# Substitutions in a minibinder against SarZ

The target was the HTH-type transcriptional regulator SarZ.

Target sequence: MTNTTAPDKSLSATKVSNVDLQLCFALYSASLSMTKTYKPLLSKLKLTYPQYLVLLVLWEKDGMTVNSISERLFSDSGTLTPLLKRLEKLGMIQRQRAREDERKVIITLTEAGRLLQTESTNVHSQIACSTGCTITELQALNNQLIMLRTNLIKNLNTV

Starting binder sequence: QETLEEVFEEIMRELEEKKEEAGDDEDEIHEIEEAMMMAYLFYKYFGNKEFLKQFREFVKQVFQ

In silico complex, binder last:
């Protein structure tokens, strides 16, 4: 029985195919390709990709605080605030102080922001076609990616 | 008959050109700089010419 040996020291200098490097490239290239695929579709809506992600969150649950949105997007409120101001100028959202706590800023969709959700269905359809995957394949991939992200974030927070 | 080093140098030259063409587009510049770091990592630690040629084609397609 080998209980605590360090099996990871067997890597040789000539080994050129590592699953971790292949995964690193796959994640990087898939992410960049996805962003580039969204860009022309979102440009027709006059949205950047980060602005679109904010709208996706609000279409799922309207009336959120800036902090709640940032948590959902794995971002911070300092990064989100200028982006939200631009969405407000575009007429897609309203920013209002909370009645019970004037320090909290509540983000709500305007009528134009709600109507834009109809166009997101077209964006999703065109993206889904671009993947060449079935819905079942996309769901399975998404579940594995969420599991990977959760594990990696947990390890970053281990002190 | 390209060497691994010649493939890497072509990738970097193309990315430098795209970086200059990006002007003040901060998102595009950031994407290009990440591609440069990825190219270096794959060149140094993976060392596979065919893989790096695949990366070169990817770069050409995504940064047109």
């Amino acid at each position: 029985m080998t209980n605590t040996t360090a099996p990871d020291k067997s890597l040789s200098a000539t080994k050129v195919s590592n699953v971790d490097l292949q995964l690193c490239f796959a994640l990087y290239s898939a992410s960049l390709s996805m962003t580039k695929t969204y860009k022309p579709l979102l440009s027709k809506l006059k949205l950047t990709y980060p602005q679109y992600l904010v709208l996706l969150v609000l279409w799922e649950k309207d009336g959120m605080t800036v902090n709640s949105i940032s948590e959902r997007l794995f971002s911070d409120s300092g990064t989100l605030t200028p982006l939200l101001k631009r969405l407000e100028k575009l007429g897609m959202i309203q920013r209002q102080r909370a009645r019970e706590d004037e320090r909290k800023v509540i983000i709500t969709l305007t009528e134009a922001g709600r109507l834009l959700q109809t166009e997101s269905t077209n964006v999703h359809s065109q993206i889904a076609c671009s993947t060449g995957c079935t819905i079942t394949e996309l769901q399975a991939l998404n579940n594995q990616l969420i599991m990977l992200r959760t594990n990696l974030i947990k390890n970053l927070n281990t002190v | 008959q390209e060497t691994l080093e010649e493939v890497f140098e072509e990738i970097m030259r193309e990315l430098e050109e795209k970086k200059e063409e990006a002007g003040d587009d901060e998102d595009e510049i950031h994407e290009i700089e990440e591609a440069m770091m990825m190219a270096y990592l794959f060149y140094k630690y993976f060392g596979n010419k065919e893989f790096l040629k695949q990366f070169r084609e990817f770069v050409k397609q995504v940064f047109q």

All structures and binding effects described here were predicted, and none were measured.

## Candidate 1

With M38->E, F42->Y, F46->Y and V62->A, the binder was predicted to perform about like the starting design, which remained the parent. In that design, M38, F42 and F46 on helix 2 lay against target Y28, F25 and L21, respectively, while V62 on helix 3 met target L32 and K36. The substitutions made this hydrophobic face more polar and trimmed one side chain. The candidate could not be placed reliably, so contacts did not explain the tie.

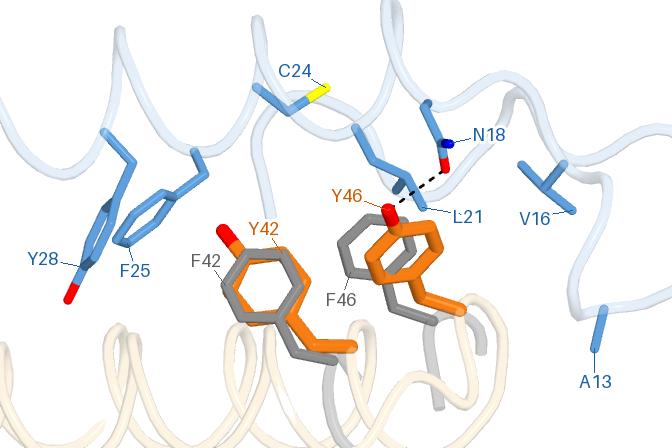
Binder F46->Y and F42->Y near target L21, F25 and Y28, with old side chains gray, new ones orange and target residues blue. Dashes in these pictures mark polar contacts in a single prediction; some don't hold up in repeat predictions, and the text doesn't count them.

## Candidate 2

Against the target, the form carrying E31->Y, A35->W, M38->Y and F63->Y was predicted to do worse than the parent. Binder E31 had formed a salt bridge with target K36, which tyrosine cannot reproduce. Binder A35 and M38 had faced target Y28, and binder F63 had covered target L32 and K36. Larger rings may have crowded helix 2, although no dependable bound structure emerged.

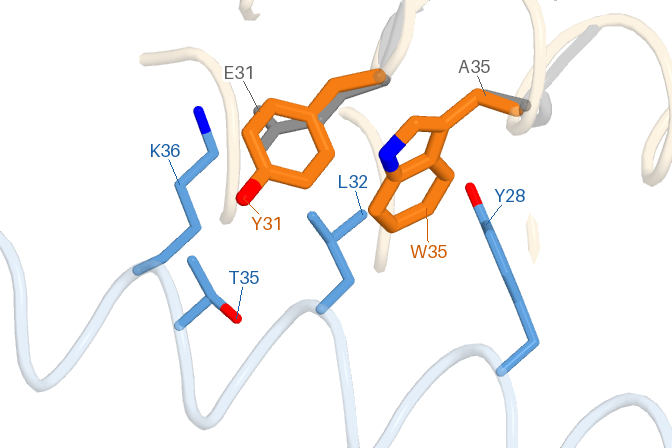
Binder E31->Y and A35->W, overlaid on the parent's pose, with target Y28, L32, T35 and K36.

## Candidate 3

Predicted binding after E10->D and D27->E was stronger, and this candidate became the parent. Binder position 10, on helix 1, made no lasting target contact in either form. On helix 2, D27 had also made none, but glutamate, longer by one carbon, brushed target T35, K39, T48, Y49 and P50. That reach plausibly helped, though the two substitutions were not tested separately.

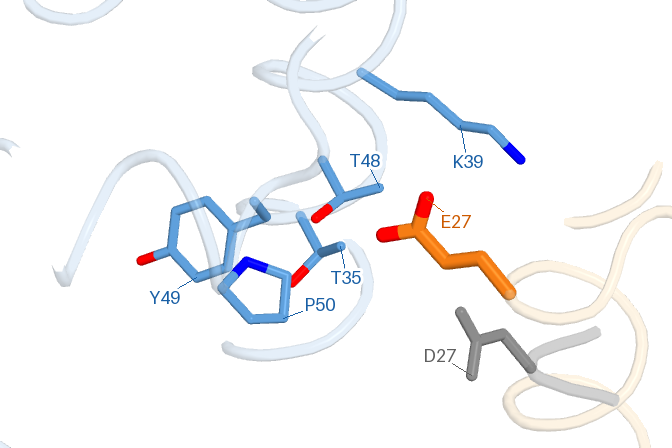
Binder D27->E with target T35, K39, T48, Y49 and P50.

## Candidate 4

When F46->M and V62->G were assessed, the binder fell far below the parent in predicted binding. Binder F46 had rested on target L21, and binder V62 on target L32 and K36. The new complex was uncertain, but glycine offers no side chain for packing and tends to destabilize helices, while methionine is more flexible than the ring it replaced. Either could have contributed.

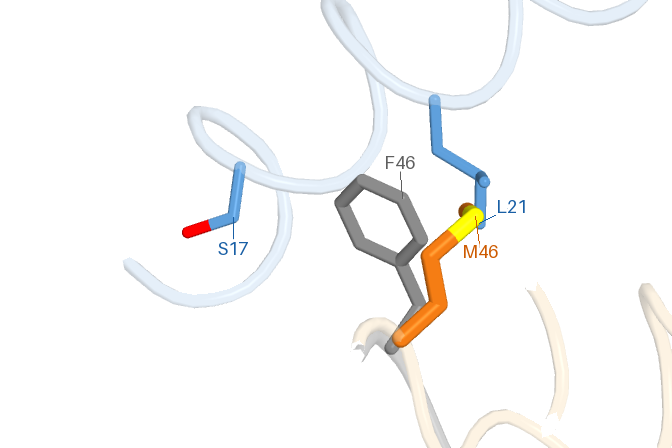
Binder F46->M, overlaid on the parent's pose, with target S17 and L21.

## Candidate 5

The form with E27->D, F58->L, V62->I and F63->L was predicted to perform far worse against the target than the parent. Binder F58, V62 and F63 had gathered around target L32, with F58 also reaching target F25 and S29. Their replacements remained hydrophobic, so shape may have mattered on helix 3. However, binder E27 was shortened too, and the candidate's contacts were unresolved.

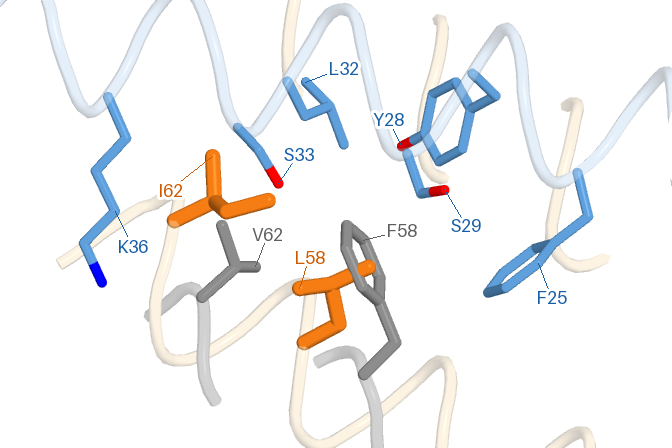
Binder F58->L and V62->I with target F25, S29, L32 and K36.

## Candidate 6

Computed binding after E31->L, M36->I, M38->Q and F51->M was far stronger, and all four passed into the new parent. Binder L31 gave up glutamate's salt bridge to target K36 but nestled against target L32 and T35, whose methyl groups suit leucine. On helix 3, M51 kept the old contact with target F25 and added target L21. Binder Q38 lay on target Y28 as methionine had, while binder position 36 still had no stable target contact.

Elsewhere, binder E27 gained a hydrogen bond to the backbone of target Y49, binder E28 met target K39, and the binder's loop residue N48 met target L21. Binder F58 lost touch with target F25. The whole face may have seated better, but no single substitution could be credited.

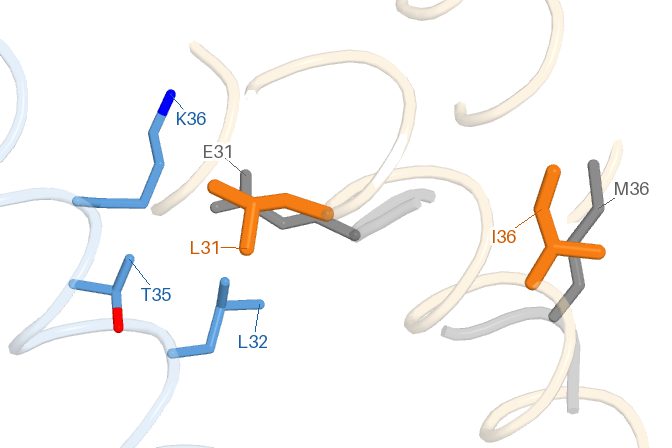
Binder E31->L and M36->I with target L32, T35 and K36.

## Candidate 7

With D25->T, E28->D, F42->M and Q54->L, the binder was predicted to underperform the parent by a wide margin. The binder's loop residue D25 had paired with target K39, and binder E28 with target K36. Binder F42 had leaned on target F25, and binder Q54 had grazed target Q22 and F25. Removing one acid and shortening another may have broken the salt bridges, though the new arrangement was too uncertain to tell.

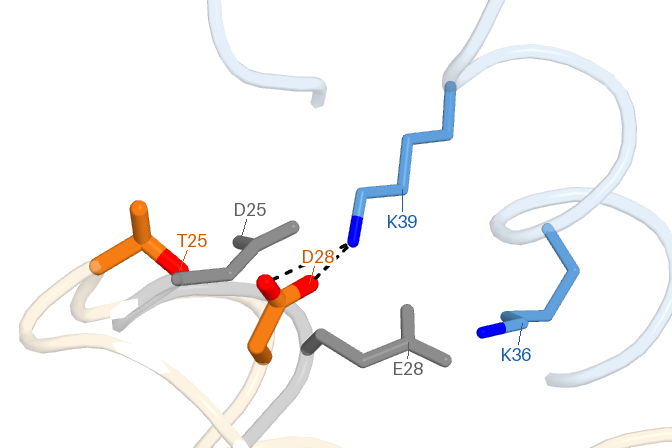
Binder E28->D and D25->T with target K36 and K39.

## Candidate 8

Against the target, the E28->F and F58->V form fared far worse than the parent in the prediction. Binder E28 had engaged target K36 and K39, and phenylalanine offers those lysines no opposite charge. Valine was probably too short to span target S29 and L32 as binder F58 had. No trustworthy placement was available to check either explanation.

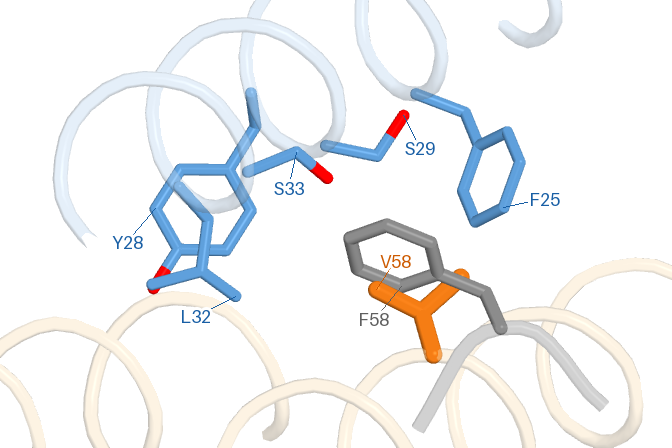
Binder F58->V with target F25, Y28, S29, L32 and S33.

## Candidate 9

Binding after E28->D and A35->D was expected to be far weaker than the parent's. Aspartate kept the charge of binder E28 but had less reach toward target K36. Binder A35 had sat at the edge of target Y28, where burying a charge could be costly. Both explanations were inferences from the parent, since the candidate's position was unclear.

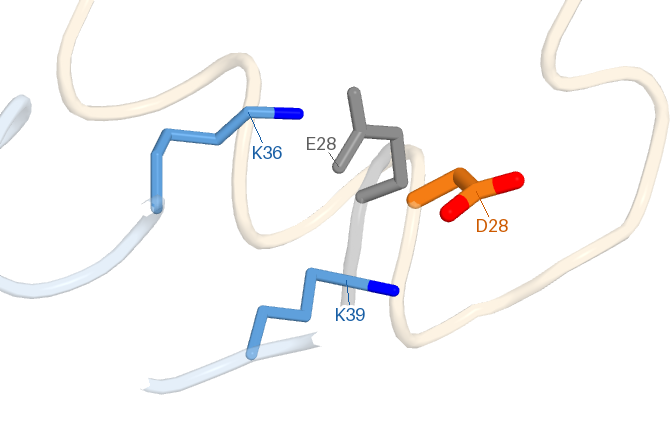
Binder E28->D, overlaid on the parent's pose, with target K36 and K39.

## Candidate 10

When L31->V and Q38->W were assessed, the binder trailed far behind the parent in predicted binding. Binder L31 had fitted against target L32 and T35, and binder Q38 against target Y28. Valine is shorter than leucine and less suited to a helix, while tryptophan needs much more room than glutamine. A gap or a clash was plausible, but no reliable complex showed either.

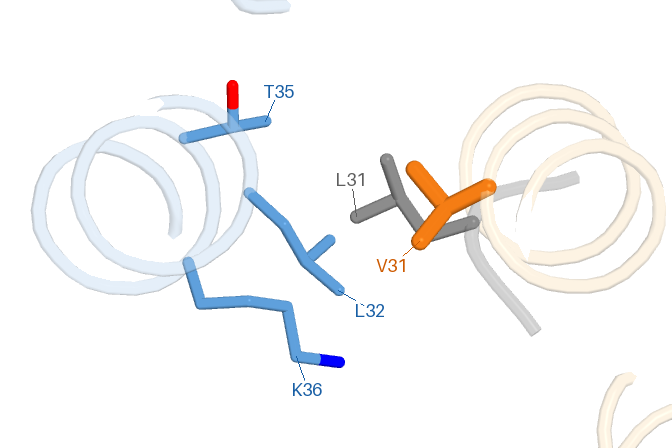
Binder L31->V with target L32, T35 and K36.

## Candidate 11

The E27->D and E34->W form was computed to perform far worse against the target than the parent. Binder E27 had lain along target K39 and T48 and hydrogen-bonded to the backbone of target Y49, a distance aspartate may not have spanned. Binder E34 had only skimmed target Y28, and a bulky ring there could also have interfered. The new contacts could not be established.

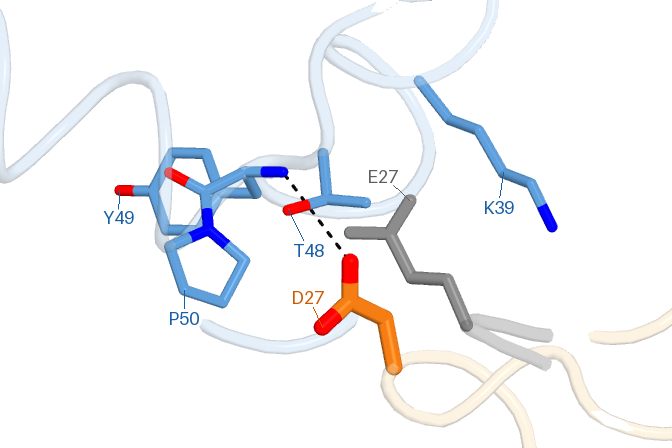
Binder E27->D with target K39, T48, Y49 and P50.

## Candidate 12

Modelled binding after E34->I and N48->V was far weaker than the parent's. Binder E34 had bordered target Y28, and binder N48 had rested on target L21. Both replacements branch close to the backbone, which may have suited neither helix 2 nor the loop after it. With no convincing bound structure, the cause stayed open.

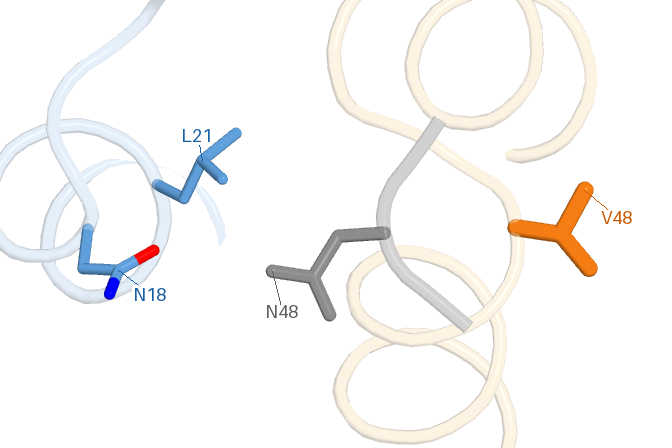
Binder N48->V, overlaid on the parent's pose, with target N18 and L21.

## Candidate 13

With E27->N and Q38->I, the binder was predicted to underperform the parent. Binder N27 lost glutamate's packing against target K39 and T48 but hydrogen-bonded to target S43 and the backbone of target L47 and Y49. Binder I38 still met target Y28.

The binder also shifted. Its E26, L31 and E34 gained contacts with target T48, K36 and S31, respectively. Meanwhile, its E28 lost the salt bridge to target K36, and its F46 and F55 left target V16 and Y28. The new hydrogen bonds apparently did not repay these losses.

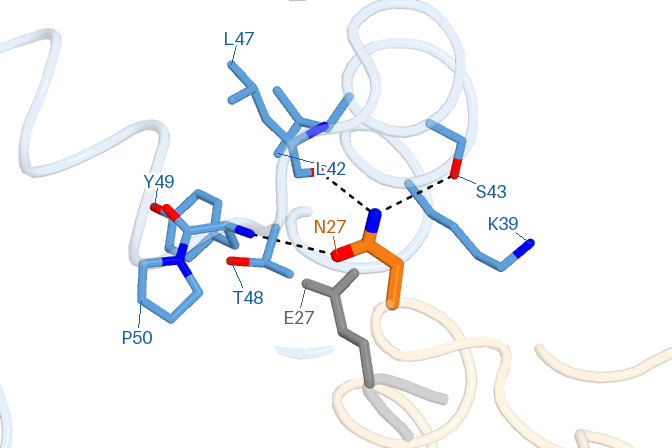
Binder E27->N with target K39, S43, L47, T48 and Y49.

## Candidate 14

Against the target, the L31->F and V62->Y form was predicted to do far worse than the parent. Binder L31 and V62 had approached target L32 from separate helices. Two aromatic rings may have overfilled that shared space, although the candidate's placement was too doubtful to confirm crowding.

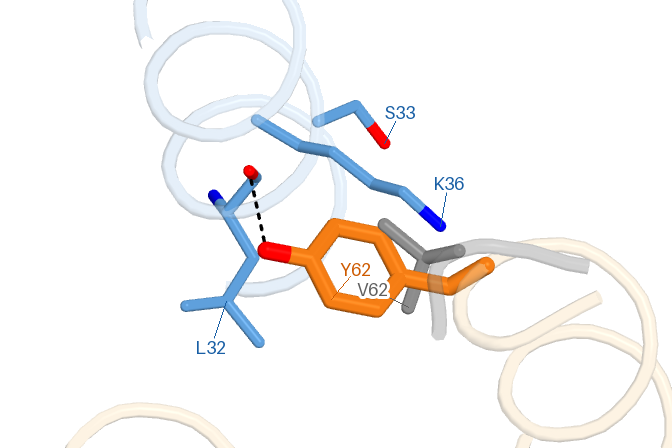
Binder V62->Y with target L32, S33 and K36.

## Candidate 15

Predicted binding after E26->Y, F42->T, Q54->Y and F63->L was far weaker than the parent's. Binder E26 had made only glancing contact with target R86, as had binder Q54 with target Q22 and F25. Binder F42 had packed against target F25, and binder F63 against target L32 and K36. Rings added at the rim perhaps could not replace those removed from the interface, but the new geometry was undetermined.

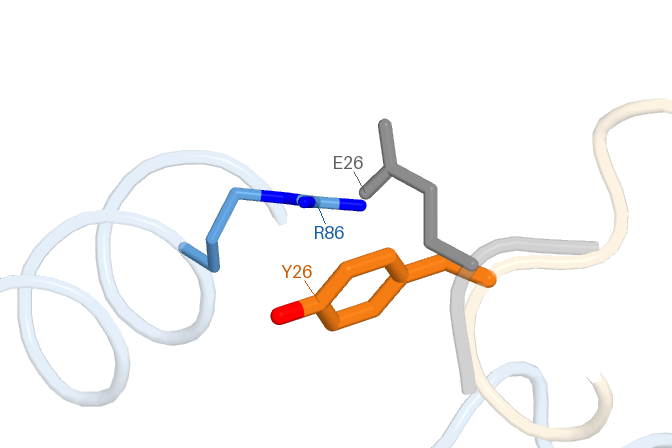
Binder E26->Y, overlaid on the parent's pose, with target R86.

## Candidate 16

When Y40->E and Q54->R were assessed, the binder outperformed the parent in predicted binding and replaced it. Binder position 40, on helix 2, had no persistent target contact before or after, and binder R54 only grazed target Q22 and F25, as glutamine had. Elsewhere, binder F42 gained target L21 and binder F58 regained target F25. The substituted residues' own contacts did not explain the gain, which may have come from subtly repositioned helices.

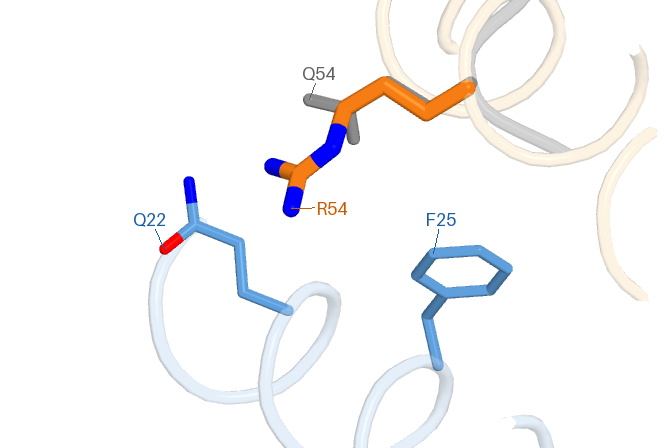
Binder Q54->R with target Q22 and F25.

## Candidate 17

Against the target, the M51->A and R54->L form was predicted to perform far worse than the parent. Binder M51 had bridged target L21 and F25, whereas alanine reached only L21. Binder L54 still brushed target F25 but lacked arginine's charge and its light contact with target Q22. Thinner packing around target F25 was a plausible cause, though neither substitution was isolated.

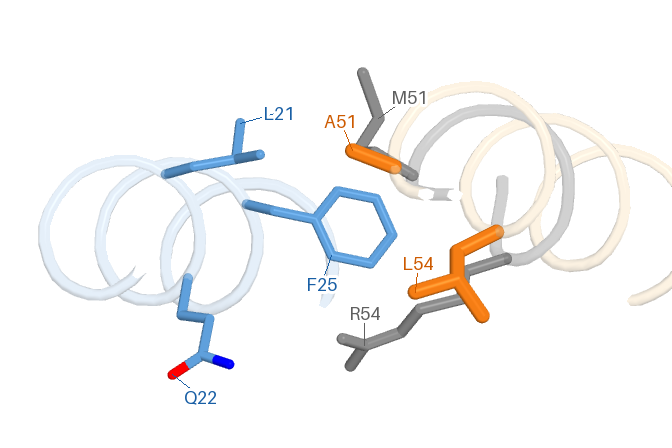
Binder M51->A and R54->L with target L21, Q22 and F25.

## The best design

Candidate 16 was the best overall, with far stronger predicted binding than the start and a confidently modelled interface. It carried E10->D, D27->E, E31->L, M36->I, M38->Q, Y40->E, F51->M and Q54->R.

Final binder sequence: QETLEEVFEDIMRELEEKKEEAGDDEEEIHLIEEAIMQAELFYKYFGNKEMLKRFREFVKQVFQ

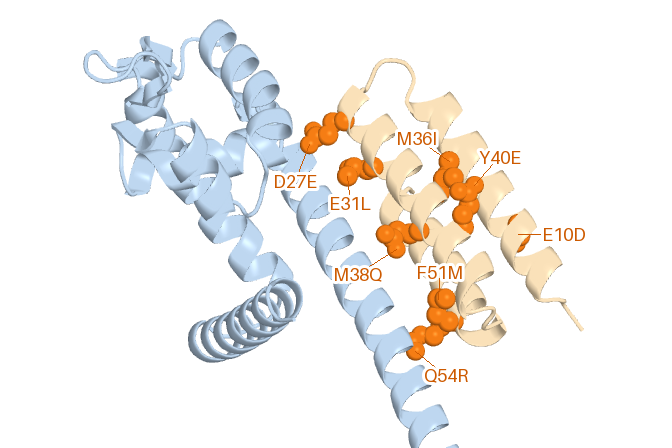
The whole final complex, with the target pale blue, the binder pale orange and side chains that differ from the start as orange spheres.

## What SarZ wants from a binder

The predictions favored a closely fitted hydrophobic face along target L21, F25, Y28 and L32. The binder supplied it with phenylalanines at 42, 46, 55, 58 and 63, a flexible methionine at 51, leucine at 31 and a compact valine at 62. Neutral polar side chains packed too, with binder Q38 on target Y28 and binder N48 on target L21.

Beside this face, the predictions favored acids with enough reach. Binder D25 paired with target K39, binder E28 paired with target K36 and K39, and binder E27 extended to the backbone of target Y49.

Because substitutions always came in groups, each warning is tentative. On the binder, the predictions argued against shortening E27 or E28, shrinking the hydrophobic side chains, and placing large rings at 31, 34, 35, 38 or 62. They also disfavored gaining hydrogen bonds at one edge at the cost of packing and a salt bridge elsewhere.